A surface that mixes hydrophobic side chains with charges and exposed backbone asks two things of a binder: cover the nonpolar groups, and find partners for the polar ones that lose their water. The site on bacterial large ribosomal subunit protein uL22 was of this kind, with leucine, valine and phenylalanine on helices bordered by charged loops. A nanobody against it was varied by a script, each round starting from the best design so far, called the parent sequence. All structures and binding outcomes described here were computed, and none was measured.

The target sequence was: MEKTTVKAQSKYLRQSPYKMRLVLNLIRGLDVQDALNVLTFTKRKAATEIKQLLESAIANAEANYNLDSSDLYISKAIANEGPTLKRFRPRARGRAGRINKRTTHLLIELESVSE

The starting nanobody was: EVQLVESGGRLVRTGGSLRLSCAASGFTFSTFTMGWFRQAPGKEREVVAAITDGDALKWHADFVKGRFTISRDNAKNTVYLQMNSLKPEDTAVYYCAAWTYSPSGTAYRYWGQGTQVTVSS

Modelled complex:
């Protein structure tokens, strides 16, 4: 195979797409080792979610595609808006306690730099 | 044609300060994440600092511990690395890099040629 793309996705993440995109913009295009370093030392909850997905993608690339992680880079990274979760909290003093929670579908694709 | 041209690398004494510059052309600078990497002899290349579009987020590697500061001037299409309290272990070739997001999420990656920083005891 001349070029191999390894995909990984997390759906229904309890972080807004905006917060996810801030962190994705730091790492989109980096070699995976550099991206892991950036994510490890980024003190944002979104970085934890993105790091977990990136680690899953790397493991998949190694296990199922026989790729060396030292040859992988993030070729695509997207935060798409998922469904808005509509929740009620117990009512207090007659007011409605609706809470709208945005969710995110996160997609990461890896490619080998040594094609 | 995309070009990233680093400048400012030179020999400095331990404890000294240095400012690296990277002039960019050939792309819409303000929409790219810009960063600095370094590679010391016999070591793997490592990311030093990054700054997203609109200065929304800055990141610095832990080993620079607030000694280095990345910044950008979108009017001049230039990214900077202010390096203070320099140590001999900061000796490396420093590379300017650009990576982007696109609406499709597709990554673009560009590299400069590097500038040598040498920190003497």
């Amino acid at each position: 195979m001349e070029k191999t793309t390894v995909k990984a996705q997390s759906k229904y993440l309890r972080q807004s797409p905006y917060k996810m995109r801030l962190v994705l913009n730091l790492i989109r295009g980096l070699d995976v080792q550099d991206a892991l370093n950036v994510l490890t030392f980024t003190k944002r909850k979104a970085a934890t979610e993105i790091k977990q997905l990136l680690e899953s993608a790397i493991a998949n690339a190694e296990a199922n595609y026989n790729l060396d992680s030292s040859d992988l880079y993030i070729s695509k990274a997207i935060a798409n808006e998922g469904p808005t979760l509509k929740r009620f909290r117990p009512r207090a003093r007659g007011r409605a306690g609706r809470i709208n929670k945005r969710t995110t579908h996160l997609l990461i694709e890896l490619e080998s730099v040594s094609e | 044609e995309v070009q990233l041209v680093e400048s400012g690398g030179r020999l400095v004494r331990t404890g000294g300060s240095l400012r690296l510059s990277c002039a960019a052309s050939g792309f819409t600078f303000s929409t790219f994440t810009m960063g600095w990497f370094r590679q010391a002899p016999g070591k793997e290349r490592e990311v030093v600092a990054a700054i997203t579009d609109g200065d929304a987020l800055k990141w610095h590697a832990d080993f620079v511990k607030g000694r280095f500061t990345i910044s950008r001037d979108n009017a001049k299409n230039t990214v900077y690395l202010q390096m203070n309290s320099l140590k001999p272990e900061d000796t490396a070739v420093y590379y300017c890099a650009a990576w982007t997001y696109s609406p499709s999420g597709t990554a673009y990656r560009y590299w400069g040629q590097g500038t040598q920083v040498t920190v003497s005891s």

Residues are numbered sequentially along each chain, not by an antibody scheme. In the starting model, the binder's Trp59 in CDR2 and Trp99 in CDR3, two of its variable loops, covered hydrophobic surface around the target's Leu26. From the binder's framework, Arg45 formed salt bridges with the target's Asp31 and Asp34.

The first round, T100D in CDR3, left computed binding essentially unchanged. The threonine had only grazed the target's Arg28, and the aspartate found no steady partner, despite a charge complementary to that arginine. The parent sequence was retained.

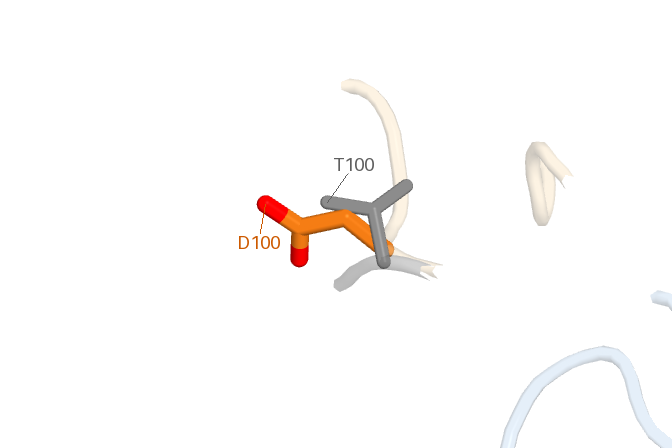
The T100D change, with no target residue near enough to draw; close-ups show old side chains in gray, new ones in orange and target residues in blue. Throughout, dashed lines are the polar contacts of just the one model drawn; only those that persist from model to model count as bonds in the text.

With R109W, also in CDR3, the nanobody was predicted to bind far worse. Arg109 had made a salt bridge with the target's Asp31 and a hydrogen bond to the backbone of its Gly29. The variant could not be placed reliably on the target and was dropped. A rigid indole may have fitted poorly where a flexible chain had lain.

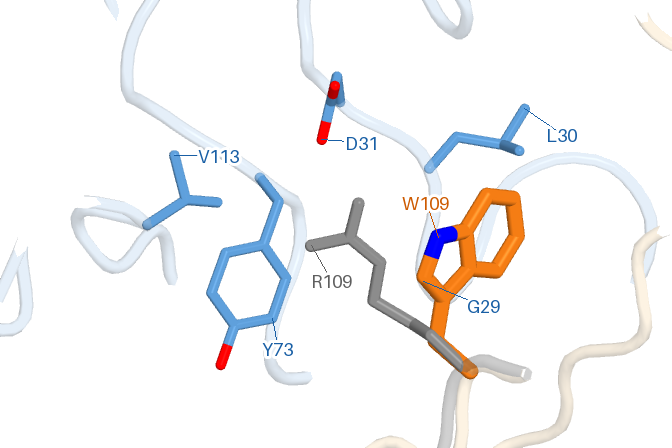
R109W laid onto the earlier pose, beside the target's Gly29, Leu30, Asp31 and Tyr73.

Next came Y101Q in CDR3, and computed binding went up. Tyrosine had rested against the target's Arg28, whereas glutamine lay against its Asn25. A slimmer, polar side chain plausibly suited this polar edge better than a ring. The variant became the parent sequence.

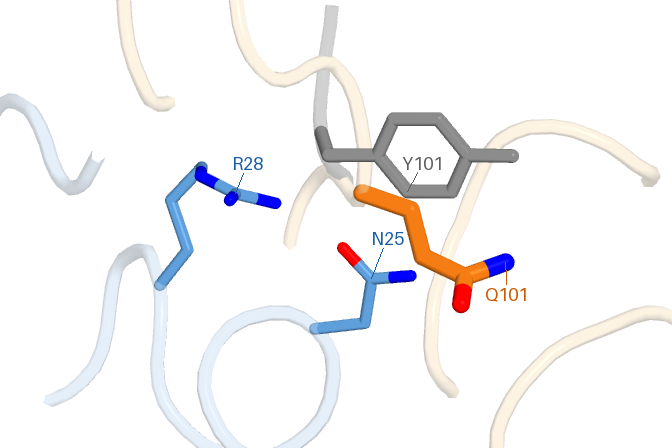
Y101Q with the target's Asn25 and Arg28.

Q101L, at the same position, weakened the modelled interaction and was discarded. Leucine left the target's Asn25 for its Arg28, Ser75 and Lys76. The binder's Ala107 shifted from the target's Ser75 to Tyr73, and the binder's Arg109 lost its hydrogen bond, suggesting that the nonpolar side chain drew the loop into a less favorable position.

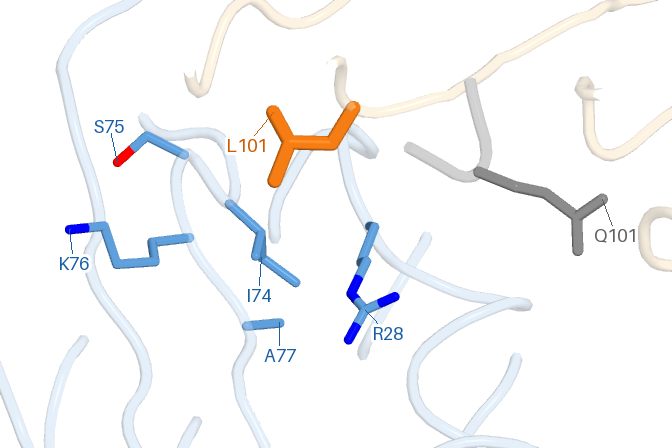
Q101L near the target's Arg28, Ser75 and Lys76, with the old binder laid onto the new pose.

The fifth round combined W99Y/S102G/R109S in CDR3, and computed binding went down. Like tryptophan, Tyr99 hydrogen-bonded to the backbone of the target's Leu26 and touched its Leu30. Gly102 gave up a marginal contact with the target's Arg28, while Ser109 lost all of arginine's contacts with the target's Gly29, Asp31 and Tyr73. The loss could not be assigned to one change, and none was kept.

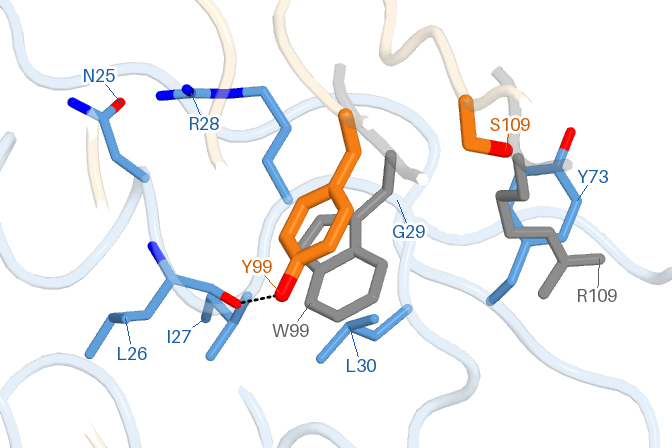
W99Y and R109S with the target's Leu26, Gly29, Leu30 and Tyr73.

W59L in CDR2 made the modelled interaction stronger. In the parent sequence, tryptophan had touched the target's Leu26 and Val38 and hydrogen-bonded to the Val38 backbone. Leucine gave up that bond but nestled against the target's Val38, Phe41 and Thr42. Elsewhere, the binder's Val47 gained a backbone hydrogen bond to the target's Asn37 and the binder's Thr33 reached the target's Leu26, although Arg109 in CDR3 lost its hydrogen bond. The smaller hydrophobic group may have let the framework settle closer. This change was carried forward.

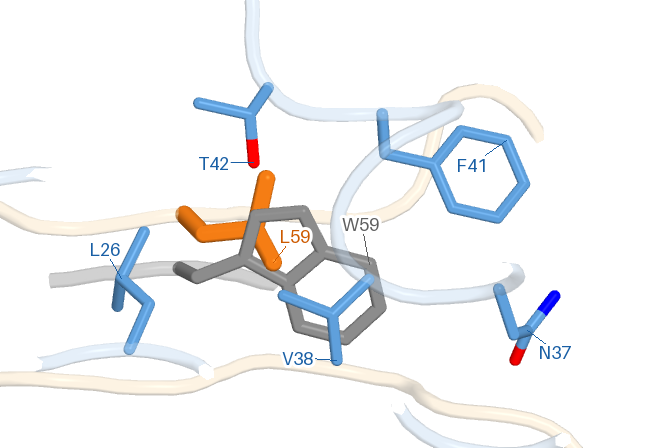
W59L among the target's Leu26, Asn37, Val38, Phe41 and Thr42.

After W99F in CDR3, the design was predicted to bind worse, so tryptophan stayed. Its indole had hydrogen-bonded to the backbone of the target's Leu26 while lying against Leu26, Ile27 and Leu30. Phenylalanine kept only the Leu30 contact, and the binder's Val47 lost its hydrogen bond. Both the smaller ring and its lack of a hydrogen-bond donor probably mattered.

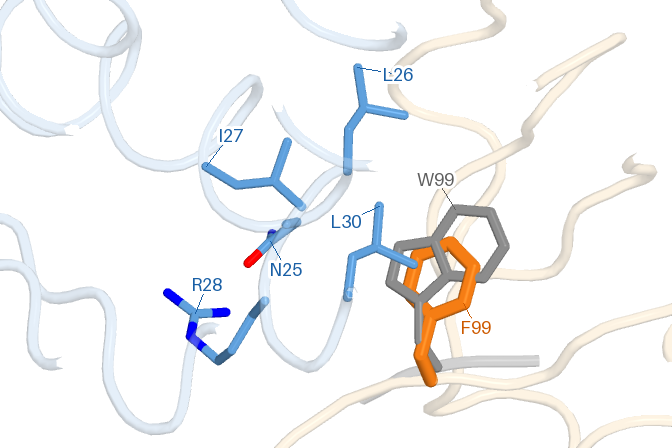
W99F beside the target's Leu26, Ile27 and Leu30.

In CDR1, T33R lowered computed binding and was not kept. Arginine preserved threonine's hydrogen bond to the backbone of the target's Asn25 and added another to that residue, but it brought a positive charge close to the target's Arg28. The binder's Leu59 also parted from the target's Phe41 and Thr42. Repulsion and lost packing apparently outweighed the added bond.

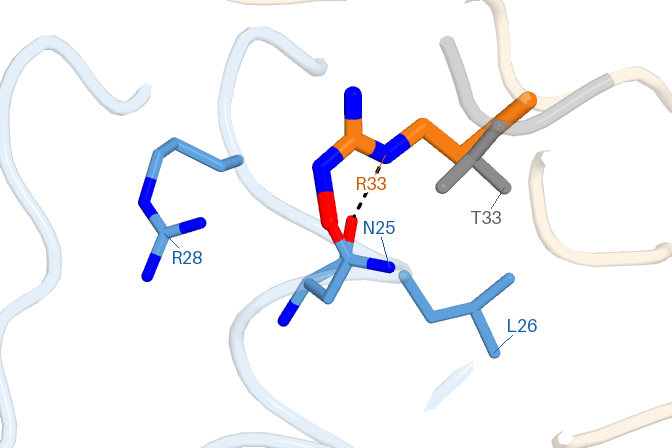
T33R with the target's Asn25, Leu26 and Arg28.

T33D/L59F/T100S altered all three loops, and the modelled interaction became far weaker. No reliable pose emerged to explain why. The binder's Thr33 and Leu59 had both been engaged, while its Thr100 only brushed the target, so a charge beside the target's Leu26 or a ring against its Phe41 was a plausible but unproven cause. The parent sequence stood.

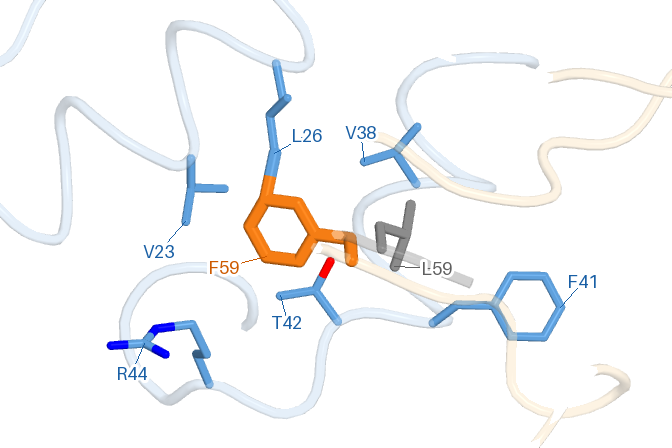
L59F with the target's Leu26, Val38, Phe41 and Thr42.

The tenth round tried L59V, and computed binding held about level. Valine still met the target's Phe41 and Thr42, exchanging Val38 for Leu26. Some framework contacts disappeared, while the binder's Leu57 reached the target's Val23. The patch seemed to accept more than one compact aliphatic shape, and leucine remained in place.

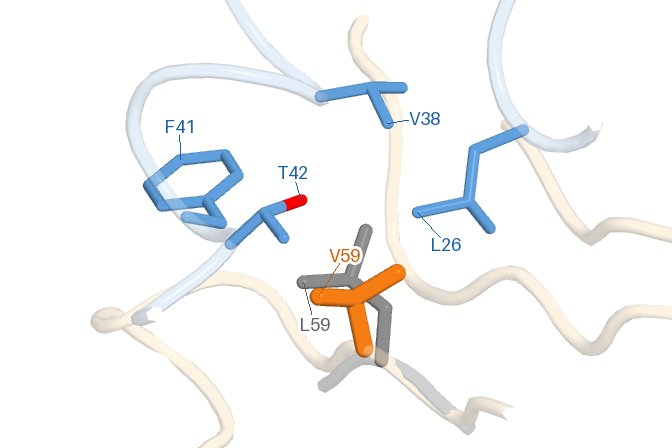
L59V among the target's Leu26, Val38, Phe41 and Thr42.

R109Y gave a design predicted to bind worse, and it was set aside. Arginine had lain along the target's Gly29, Leu30 and Tyr73 and paired with its Asp31. Tyrosine touched the target's Leu30 and Asp31 and hydrogen-bonded to Asp34, but the binder's Trp99 lost contact with the target's Ile27. As with tryptophan, an aromatic ring seemed awkward here.

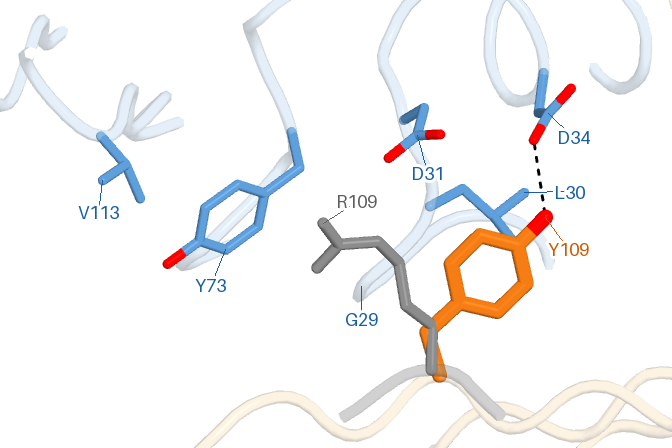
R109Y near the target's Leu30, Asp31, Asp34 and Tyr73.

With L59K, computed binding fell sharply. Lysine still touched the target's Phe41 and Thr42, but it lost Val38 and placed its charge near the target's Arg44. The binder's Val47 and Phe63 also let go of the target's Asn37 and Phe41, respectively. Stripping water from a charged group beside a like charge is costly, which probably explained the result. The change was rejected.

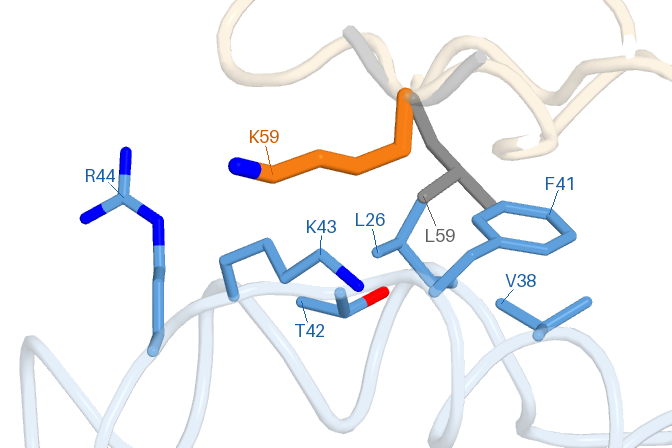
L59K with the target's Val38, Phe41, Thr42 and Arg44.

The modelled interaction grew weaker with Q101W, so glutamine was retained. It had rested on the target's Asn25 and used its own backbone to hydrogen-bond to the target's Arg28. Tryptophan instead lay against the target's Arg28 and Lys76 and bonded to the Ser75 backbone. This echoed leucine, suggesting that leaving Asn25 for the target's strand was a poor exchange.

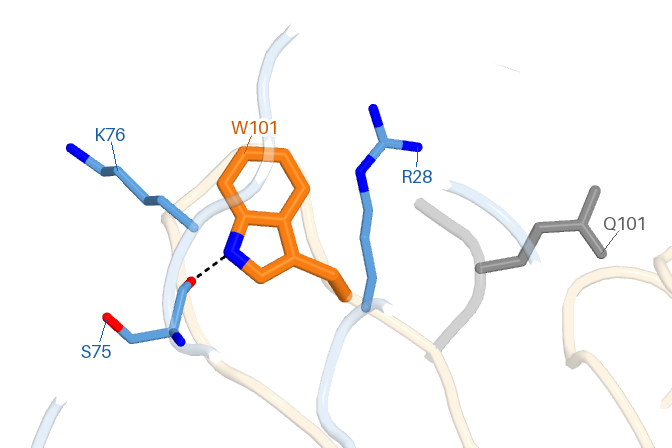
Q101W near the target's Arg28, Ser75 and Lys76, with the old binder laid onto the new pose.

R109G made little difference to computed binding, and the parent sequence was kept. Glycine lost the salt bridge and only skimmed the target's Gly29, but the binder's Ala107 gained contact with the target's Arg28 and a backbone-to-backbone hydrogen bond with its Ser75. Those gains may have compensated. Since the salt bridge was dispensable here, the aromatic replacements had probably suffered from their shape more than from the missing charge.

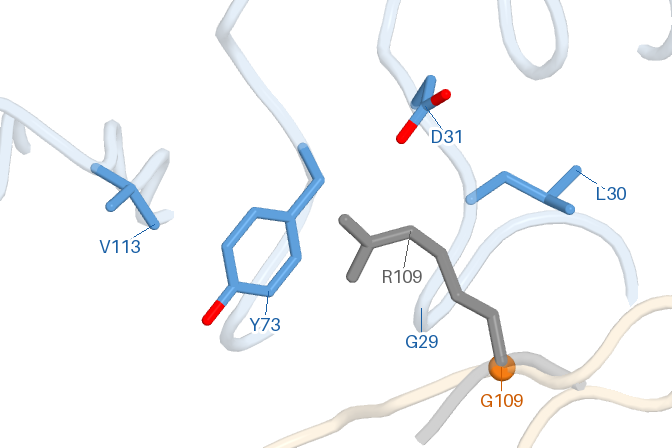
R109G beside the target's Gly29, Leu30, Asp31 and Tyr73.

The fifteenth round introduced T52W in CDR2, and the nanobody was predicted to bind far worse. Threonine had touched the target's Asn25 and Leu26. Tryptophan kept only Asn25, and the binder's Leu59 lost the target's Thr42. The indole may have been too bulky, although these modest losses did not fully explain so large an effect. The change was dropped.

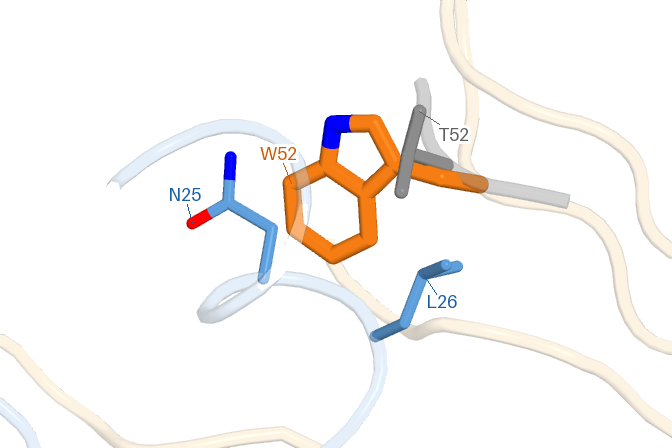
T52W with the target's Asn25 and Leu26.

With T52Q/L59I/S102R, computed binding rose, and the variant became the parent sequence. Gln52 kept contact with the target's Asn25 and Leu26 and added a hydrogen bond to the backbone of its Leu22. Ile59 touched only the target's Thr42, and Arg102, like the serine before it, hardly met the target's Arg28. The binder's Thr100 now lay against that arginine and formed a backbone-to-backbone hydrogen bond with it, while the binder's Thr33 lost the target's Leu26. The new hydrogen bonds offered a plausible explanation, but no single change could be credited.

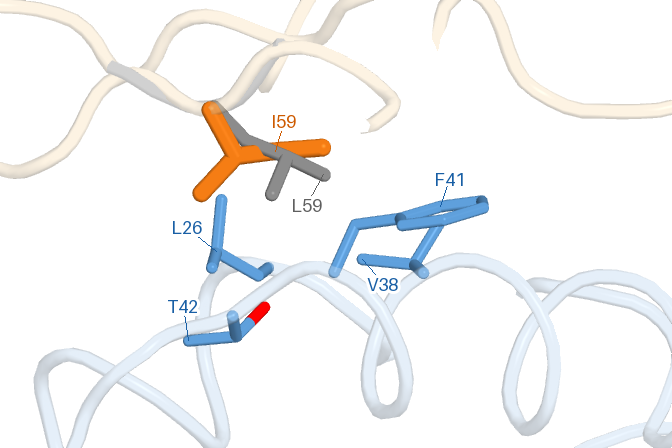
L59I among the target's Leu26, Val38, Phe41 and Thr42.

Q52S/W99N/Q101Y left the modelled interaction much weaker and was discarded. Ser52 scarcely reached the target's Leu26, and Tyr101 only grazed its Asn25 and Arg28. Asn99 bonded to the backbone of the target's Arg28 but no longer covered Leu26, Ile27 or Leu30. The binder's Val47 and Thr100 lost their hydrogen bonds as well. Several supports had gone together, so their shares could not be separated.

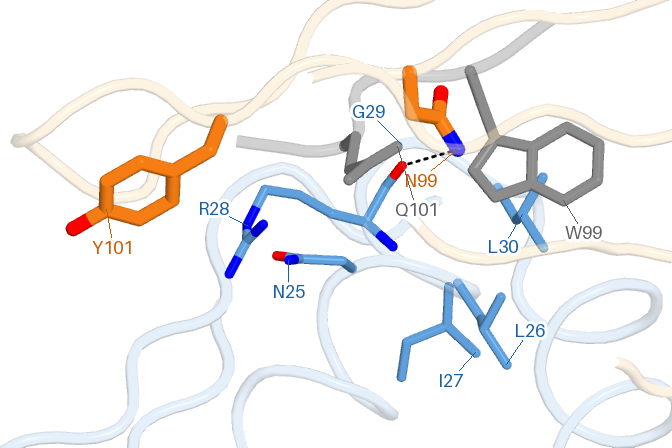
W99N and Q101Y along the target's segment from Asn25 to Leu30.

T100W sent computed binding down, and threonine was kept. Tryptophan made no steady contact, forfeiting the packing and backbone bond with the target's Arg28. The binder's Gln101 also lost its bond to that residue and moved from the target's Asn25 toward Ser75. A position that had been marginal at the start now seemed to help hold CDR3 in place.

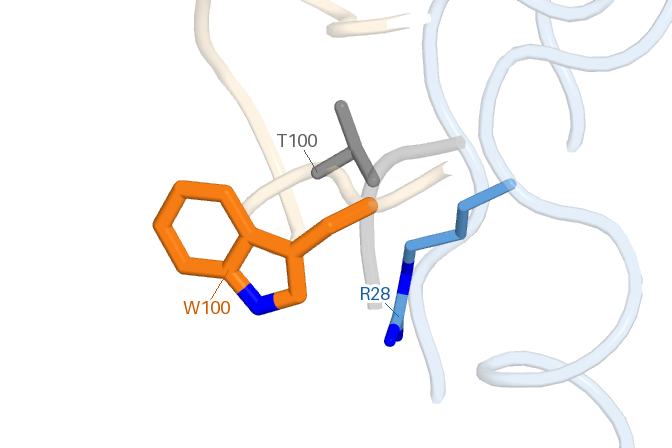
T100W beside the target's Arg28.

The best design came from the sixteenth round. It carried T52Q/W59I/Y101Q/S102R relative to the starting nanobody and was predicted to bind far better, with a confidently modelled interface.

Its sequence was: EVQLVESGGRLVRTGGSLRLSCAASGFTFSTFTMGWFRQAPGKEREVVAAIQDGDALKIHADFVKGRFTISRDNAKNTVYLQMNSLKPEDTAVYYCAAWTQRPSGTAYRYWGQGTQVTVSS

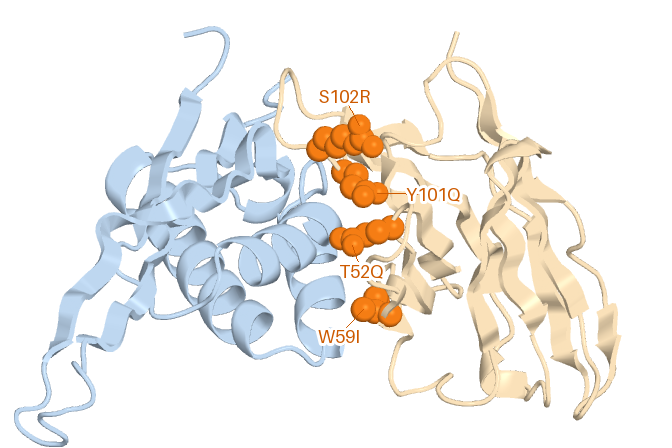
The whole final complex, with the target in pale blue, the binder in pale orange and side chains that differ from the start as orange spheres.

The predictions favored a binder that covered the target's hydrophobic patches while hydrogen-bonding to the backbone beside them. The binder's Trp99 did both, around the target's Leu26, Ile27 and Leu30. Binder position 59 suited a compact aliphatic side chain near the target's Phe41 and Thr42. Along the target's stretch from Leu22 to Arg28, the models favored neutral polar binder residues: threonine at 33 and 100, glutamine at 101 and, with less certainty, glutamine at 52. Binder position 109 accepted arginine or glycine. The framework's Arg45, Val47, Asp62 and Phe63 supplied further salt bridges and packing, though they were never varied. The predictions disfavored tryptophan at binder positions 52 and 100, large hydrophobic groups at 101, aromatic rings at 109, a smaller ring without a donor at 99, and positive charge at 33 or 59, where it approached the target's Arg28 or Arg44.